Tuning a nanobody against Cmr5

The starting design is a 124-residue nanobody that sits on a mostly helical face of Cmr5, a CRISPR type III-B/RAMP module-associated protein from Caldicoprobacter faecalis. All structures and outcomes here are computed predictions, untested at the bench.

Target: MYSSLESIINDVAFKIVERGVLADKGEIDNFLGVLSGDGVYAMWVYAKSKGKDEKLMNELKPVLQRIVPDKFRDGNDYESFFKEIAEDLPTLLFVKDILERILTYARYHAKAMEGSR

Starting binder: QVKLEESGGGLVQAGGSLRLSCAASERTFSDYYMAWFRQAPGAEREFVAVINWDGTRTYYADSVKGRFTISRDNAKVTVYLQMNNLKREDTAVYFCAVIVLLETGDVYRLKYYWGQGTQVTVSS

Predicted starting complex, target first:
């Protein structure tokens, strides 16, 4: 029923690795740890502290536009976006779940590249 | 399309326990969440707990963490809420929800299907 979303998730995860947005498995694990432990907003702040917020959000945009179309606006006002989704806990948890799946799949892609040399 | 039936509510003394159940009429679900919400008289409906589609992730409102446990049986399309150490502030109508991902064009939205609710009353 929802196979097109899984396809988009896989594509974004691949591009994050292919385009070097997150450099390796270790960096992906750091982002995944912040996301899982401290939440979606914390992960974005973490990305900003590393100078990666724009590149990461650009890759996530196709997913966010599809799963939160009413709240995700064009431009770079991501702080307002994350605050807005936090007001509806099921939506926040859905976004968190999708982002965790993206990073988990990216981790697998990064690990596979390490093994293949 | 989805019909939900809650059971297990009732009157219980503070410190006691109840187990709520909610069965969904649809047999085949994938990529859906099951959740519990509650509404006390004069209050807005508030989130209690949610469990994801394969049961691997659960989330709780701060007010119930450590006391309530959500679980699911996908073969029966049933969600449970084990409520321990109940407090007077837990008194509410408890609503089961199934939250499905609807695709319209290339956009996804969460659609909520609600049960009728079951009353939980915690006495002194």
């Amino acid at each position: 029923m929802y196979s097109s979303l899984e396809s988009i998730i896989n594509d974004v995860a691949f591009k994050i690795v292919e385009r070097g947005v997150l450099a390796d498995k270790g960096e992906i694990d750091n982002f995944l740890g912040v996301l899982s432990g401290d939440g979606v907003y914390a992960m974005w702040v973490y990305a900003k502290s590393k100078g990666k917020d724009e590149k990461l959000m650009n890759e996530l945009k196709p997913v966010l536009q599809r799963i939160v179309p009413d709240k995700f606006r064009d431009g770079n006002d991501y702080e307002s976006f994350f605050k807005e989704i936090a007001e509806d806990l099921p939506t926040l948890l859905f976004v968190k779940d999708i982002l965790e799946r993206i990073l988990t799949y990216a981790r697998y892609h990064a690990k596979a590249m390490e093994g293949s040399r | 399309q989805v019909k939900l039936e809650e059971s297990g509510g009732g009157l219980v003394q503070a410190g006691g326990s109840l187990r709520l159940s909610c069965a969904a009429s649809e047999r085949t679900f994938s990529d859906y969440y099951m959740a519990w919400f509650r509404q006390a008289p004069g209050a807005e409906r508030e989130f209690v707990a949610v469990i994801n589609w394969d049961g691997t992730r659960t989330y709780y409102a701060d007010s119930v963490k450590g006391r309530f446990t959500i679980s699911r049986d996908n073969a029966k399309v049933t969600v449970y809420l084990q409520m321990n150490n109940l407090k007077r502030e837990d008194t509410a109508v408890y609503f089961c929800a199934v939250i499905v991902l609807l695709e319209t064009g290339d956009v996804y939205r969460l659609k909520y299907y609600w049960g009728q609710g079951t009353q939980v009353t915690v006495s002194s």

Numbering is sequential along each chain, with no antibody scheme. In CDR1, Tyr33 rests on target Phe94 and hydrogen-bonds to Asp97. In CDR2, Arg57 pairs with target Asp97 and Glu100, and Tyr59 covers target Leu93. Framework Phe47 meets target Leu89. CDR3 sets Leu101 and Leu110 against target Phe94, while its Tyr108 lies across target Leu5, Arg66 and Ile67. Each mutant is built on and compared with the best design so far, called the template.

1. L101F/V107D changes CDR3 residues touching target Phe94 and Pro69, respectively. On a quick pass, it seems to hurt predicted binding. No reliable pose emerges; phenylalanine may be too bulky here, or aspartate a poor partner for a nonpolar proline ring.

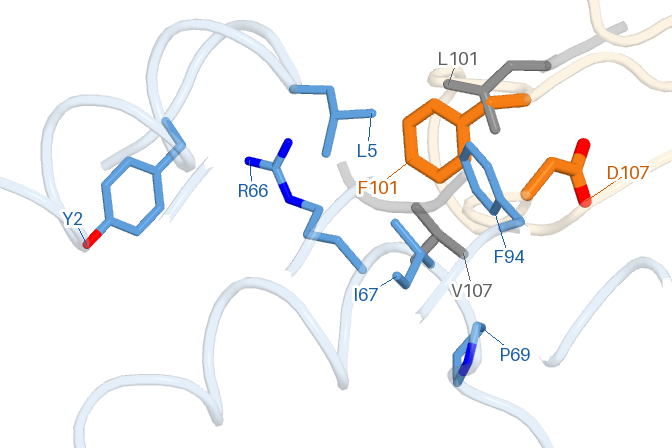
L101F/V107D near target Pro69 and Phe94, with old side chains gray, new ones orange and target residues blue. In every panel, a dashed line is a polar contact in that particular model; the text follows the consensus of the predictions, so the two can differ.

2. Y59D/Y112R replaces tyrosines lying against target Leu93 and Pro90. I'd call it a heavy loser for predicted binding. The model cannot place it with confidence, plausibly because two hydrophobic contacts are traded for charges that prefer water.

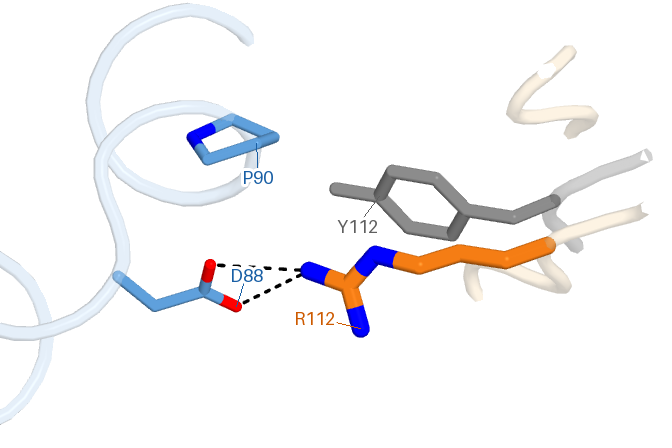
Y112R beside target Asp88 and Pro90.

3. D31W/W53K changes CDR1 Asp31, which has no consistent contact, and CDR2 Trp53, which grazes target Asp97. The model estimates that it boosts binding, and it becomes the template. Neither new side chain steadily touches the target, though binder Tyr59 gains a hydrogen bond to target Asp97. The benefit may be indirect; the contacts don't settle it.

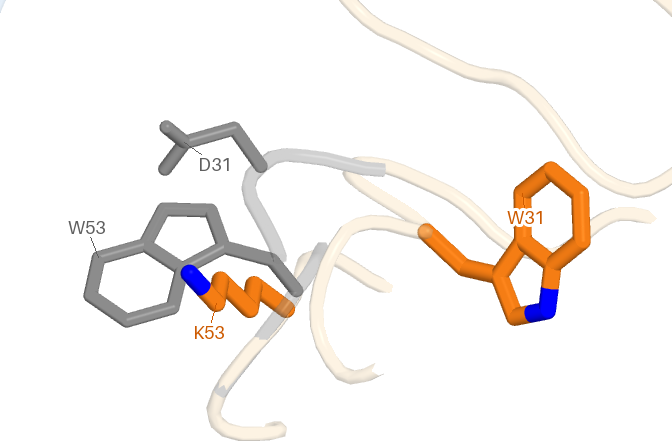
D31W/W53K, with the old binder laid onto the new pose and no target residue close enough to draw.

4. Y108M/L110F alters two CDR3 contacts: Tyr108 covers target Leu5, Arg66 and Ile67 and hydrogen-bonds to the Leu5 backbone, while binder Leu110 meets target Phe94. Modelled in complex, this mutant is a much weaker binder. It finds no dependable pose. Methionine lacks tyrosine's ring and hydroxyl, and phenylalanine may not fit leucine's space.

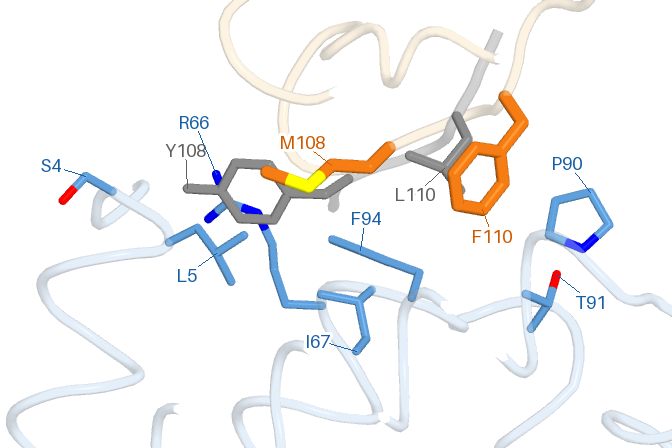
Y108M/L110F among target Leu5, Arg66, Ile67 and Phe94.

5. Y32W/Y33R/Y112H replaces three tyrosines. The first two lean on target Phe94 and hydrogen-bond to target Arg101 and Asp97, respectively; the third touches target Pro90. It seems to diminish predicted affinity sharply, leaving the placement uncertain. Arginine could in principle pair with the aspartate, but probably cannot replace an aromatic ring's packing.

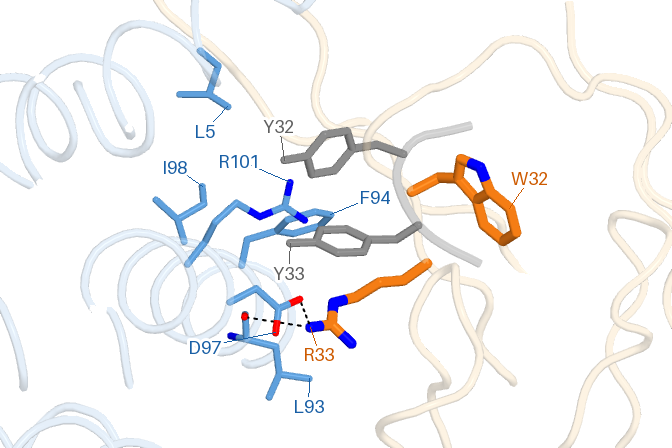
Y32W/Y33R near target Phe94, Asp97 and Arg101.

6. R57K/L110R changes the arginine bridging target Asp97 and Glu100 and a leucine on target Phe94. If it is applied, binding is expected to go down. Binder Lys57 keeps both salt bridges, and Arg110 bonds to target Asp70, Thr91 and the Ile67 backbone. However, binder Arg109 loses target Asp70, and binder Tyr59 loses its hydrogen bond. The new polar contacts may not repay the cost of partly burying a charge.

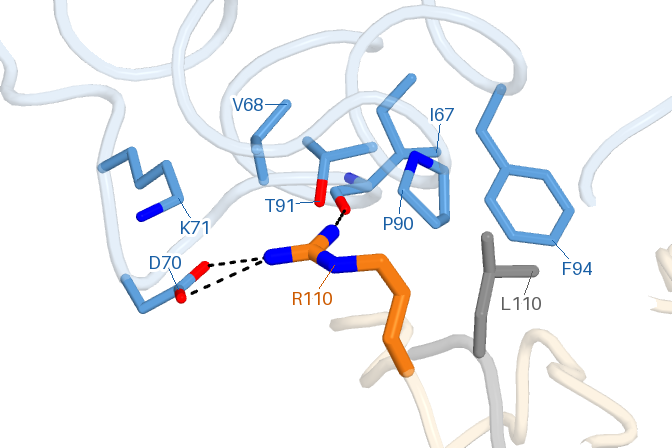
L110R among target Ile67, Asp70, Thr91 and Phe94.

7. L101P/D106E changes CDR3 residues that rest on target Phe94 and brush target Arg66, respectively. At first look, it helps predicted binding a great deal, and it becomes the template. Pro101 keeps the leucine's contact, and binder Glu106 makes a backbone hydrogen bond to target Arg66. The pose shifts, bringing binder Trp31 onto target Phe94, Ile98 and Arg101, while binder Tyr32, Tyr59 and Tyr108 shed some contact. Proline may stiffen the loop in a useful shape, though neither change is tested alone.

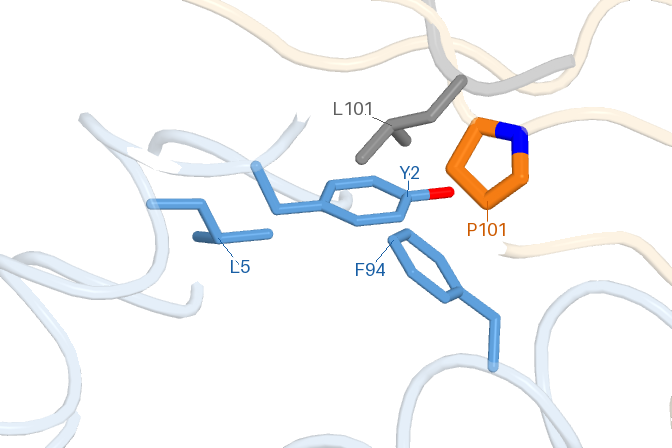
L101P near target Tyr2, Leu5 and Phe94.

8. Y33V/P101R/R109D replaces the tyrosine spanning target Leu93, Phe94 and Asp97, the proline on target Phe94, and the arginine paired with target Asp70. I'd rate it a big loss for predicted binding. There is no convincing pose. Likely costs include reduced packing and an acid facing another acid.

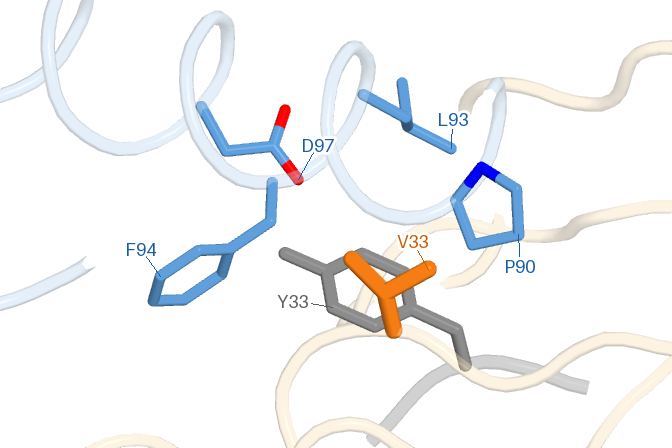
Y33V beside target Leu93, Phe94 and Asp97.

9. Y33R/L110D/Y112D changes that same tyrosine, the leucine on target Pro90, Thr91 and Phe94, and a tyrosine skimming target Asp88 and Pro90. The model estimates greatly diminished binding and settles on no pose. Charged groups probably lose too much hydration against this largely nonpolar patch.

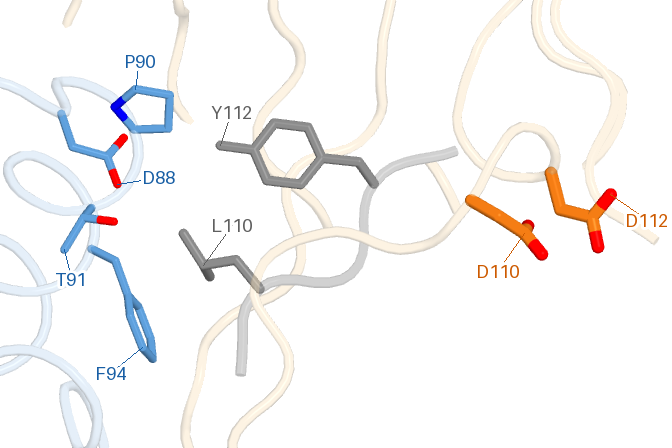
L110D/Y112D laid onto the template's pose, near target Asp88, Pro90, Thr91 and Phe94.

10. V107A/Y108E/L110S changes the valine on target Arg66 and Pro69, the tyrosine bonded to target Ser4, Leu5 and Arg66, and the leucine on target Pro90, Thr91 and Phe94. The modelled mutant looks like a far weaker binder. Its position is unresolved, presumably because CDR3 gives up so much hydrophobic surface.

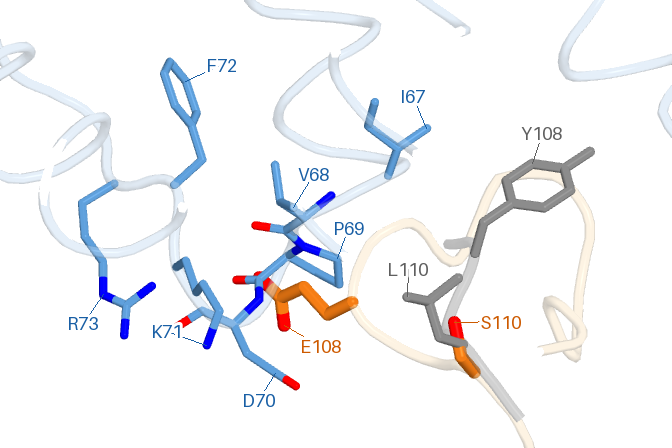
Y108E/L110S laid onto the template's pose, with target Ile67 through Arg73.

11. Y33W/I99V/R109F changes the tyrosine hydrogen-bonded to target Asp97, a CDR3 isoleucine on target Pro90, and the partner of target Asp70. It appears to cut computed affinity severely, with no trustworthy pose. Although the first two changes look conservative, tryptophan is larger and lacks the hydroxyl, and valine reaches less far. Losing the salt bridge may also matter.

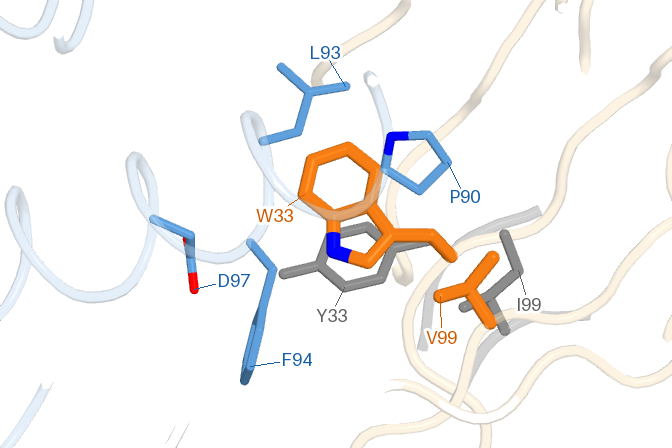
Y33W/I99V near target Pro90, Leu93, Phe94 and Asp97.

12. S30W/W31L/V50Y changes a serine just reaching target Met1, the tryptophan on target Phe94, Ile98 and Arg101, and a CDR2 valine on target Leu93. With these applied, predicted binding goes far down. Neither new CDR1 residue holds a contact. Binder Tyr50 still meets target Leu93, but binder Tyr33 and Arg57 lose it, suggesting that the larger ring crowds its neighbours away.

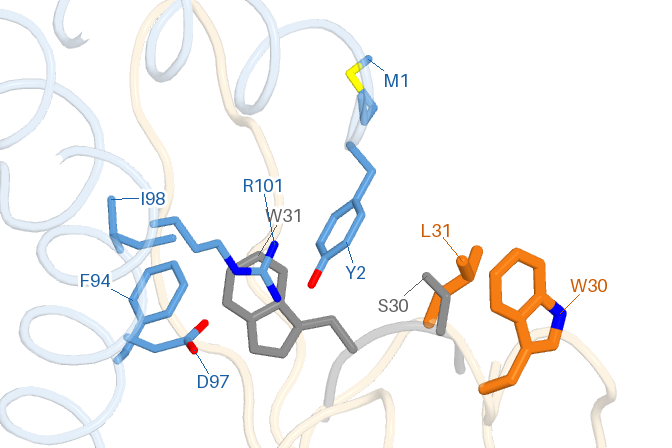
S30W/W31L with target Met1, Phe94, Ile98 and Arg101.

13. R57Y/L110I changes the arginine that touches target Leu93 and pairs with Glu100 near Lys96, plus the leucine on target Pro90, Thr91 and Phe94. A quick read says it badly hurts predicted binding. No clear pose forms. A rigid ring may fit poorly at binder position 57, or isoleucine's branching near the backbone may spoil the packing.

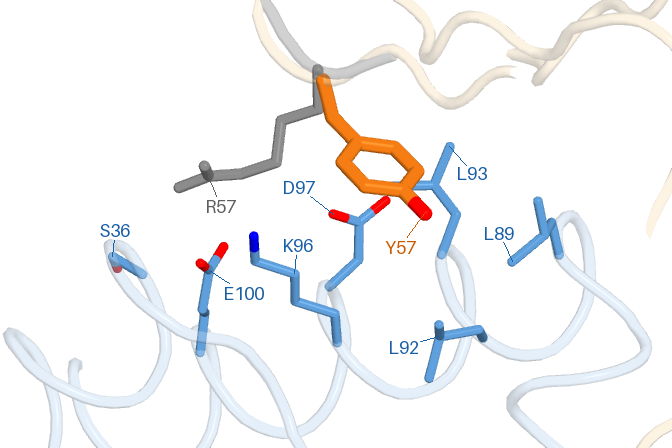
R57Y laid onto the template's pose, near target Leu93, Lys96 and Glu100.

14. W31Y/Y33R/V107Q changes two CDR1 aromatics on target Phe94 and the valine on target Arg66 and Pro69. I'd call it a major loser for modelled binding, and its docking is uncertain. Every mutant containing Y33R so far fares badly, which casts suspicion on that change without isolating it.

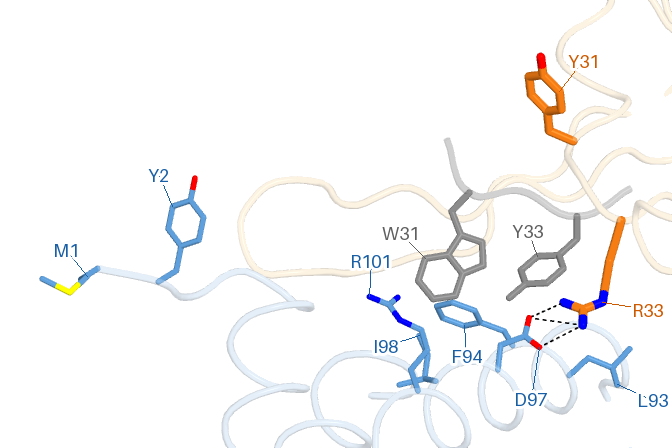
W31Y/Y33R near target Phe94, Asp97, Ile98 and Arg101.

15. W31F/P101W changes the tryptophan on target Phe94, Ile98 and Arg101 and the proline also touching Phe94. The model estimates much weaker binding and offers no firm placement. As with the earlier phenylalanine and arginine, a large residue at binder position 101 may crowd the site or reshape CDR3.

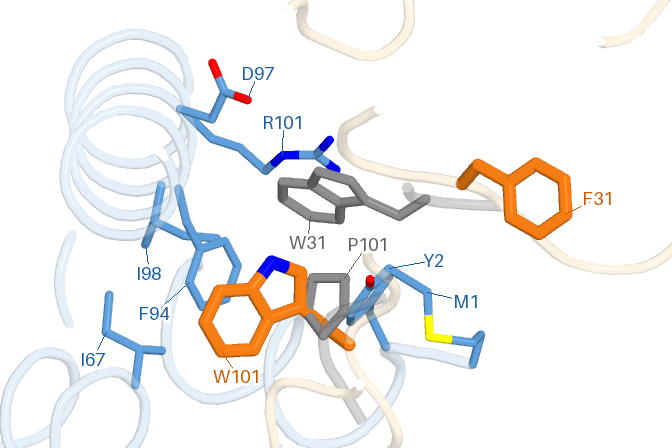
W31F/P101W laid onto the template's pose, near target Phe94, Ile98 and Arg101.

16. T56S/R57S/V107G changes a threonine without steady contacts, the arginine paired with target Glu100 but close to Lys96, and the valine on target Arg66 and Pro69. Modelled in complex, it is seemingly a stronger binder, and it becomes the template. Binder Ser57 hydrogen-bonds to target Lys96, binder Asn52 engages target Leu93 and Asp97, and binder Glu103 pairs with target Arg66. The binder's Gly107 makes only glancing contact, and its Trp31 loses its packing. Relief of charge repulsion may contribute, as may glycine's flexibility.

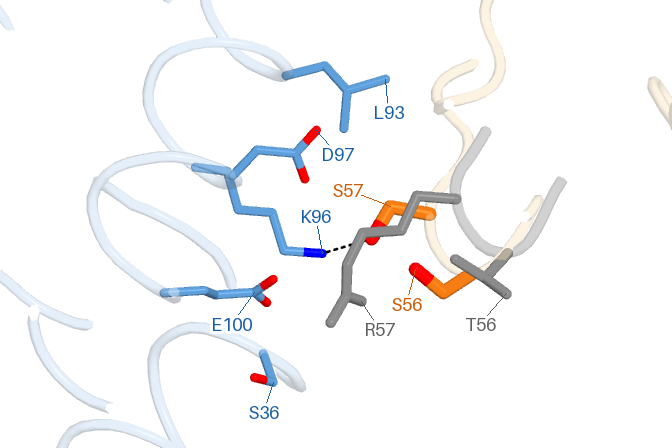
T56S/R57S near target Leu93, Lys96, Asp97 and Glu100.

17. N52L/Y108S changes the asparagine touching target Leu93 and bonded to Asp97, and the tyrosine on target Leu5, Arg66, Ile67 and Phe94. It seems to reduce predicted affinity greatly. No pose is convincing, probably because leucine's side chain cannot hydrogen-bond and serine cannot fill the ring's space.

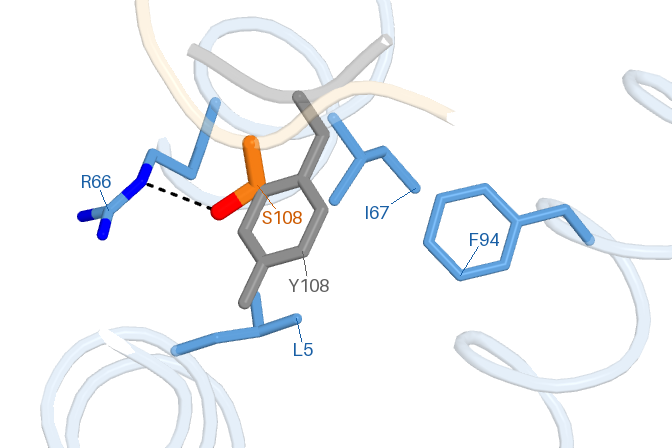
Y108S among target Leu5, Arg66, Ile67 and Phe94.

18. Y59G/L110I changes the tyrosine covering target Leu89, Leu92 and Leu93, and the leucine on target Pro90, Thr91 and Phe94. If it is applied, binding is expected to drop steeply. Both new residues only graze the target, and binder Asn52 loses its contacts. Extra packing by binder Val50 and Ser57 apparently cannot make up for the uncovered hydrophobic surface.

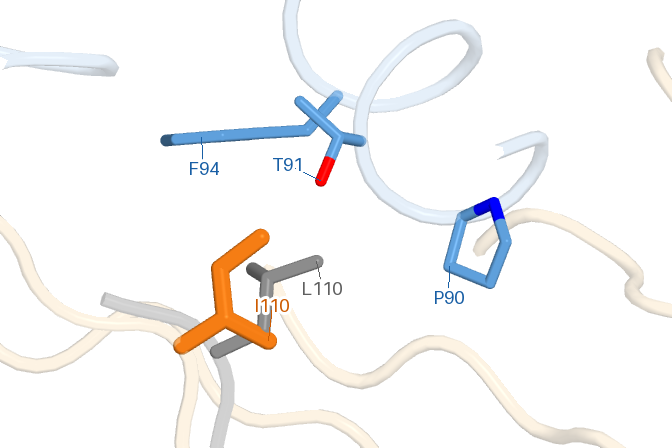
L110I beside target Pro90, Thr91 and Phe94.

The best design is mutant 16, carrying D31W/W53K/T56S/R57S/L101P/D106E/V107G. It has a confidently modelled interface and is predicted to bind far better than the start.

Final binder: QVKLEESGGGLVQAGGSLRLSCAASERTFSWYYMAWFRQAPGAEREFVAVINKDGSSTYYADSVKGRFTISRDNAKVTVYLQMNNLKREDTAVYFCAVIVPLETGEGYRLKYYWGQGTQVTVSS

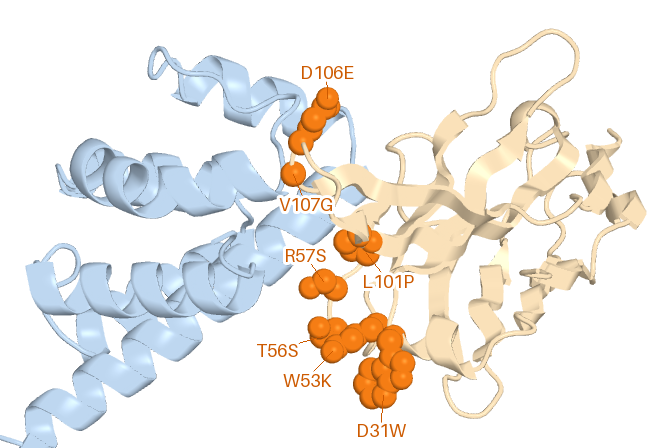
The final complex, with the target pale blue, the binder pale orange and side chains that differ from the start as orange spheres.

The predictions favor a binder that covers target Leu89, Pro90, Leu93 and Phe94 with closely fitting nonpolar side chains. On the binder, that means tyrosines at 33, 59 and 108 and leucine at 110, supported by Phe47, Val50 and Ile99, with a compact proline at 101. Around that core, they favor hydrogen bonds from binder Tyr33 and Asn52 to target Asp97, a small polar residue at 57 facing target Lys96, and an acid at 103 facing target Arg66.

They disfavor putting charges into the core, shrinking its tyrosines, or adding bulk at binder positions 50 and 101. Even isoleucine at 110 appears only in mutants predicted to be much weaker. Since every mutant combines changes, these preferences for individual positions remain inferences.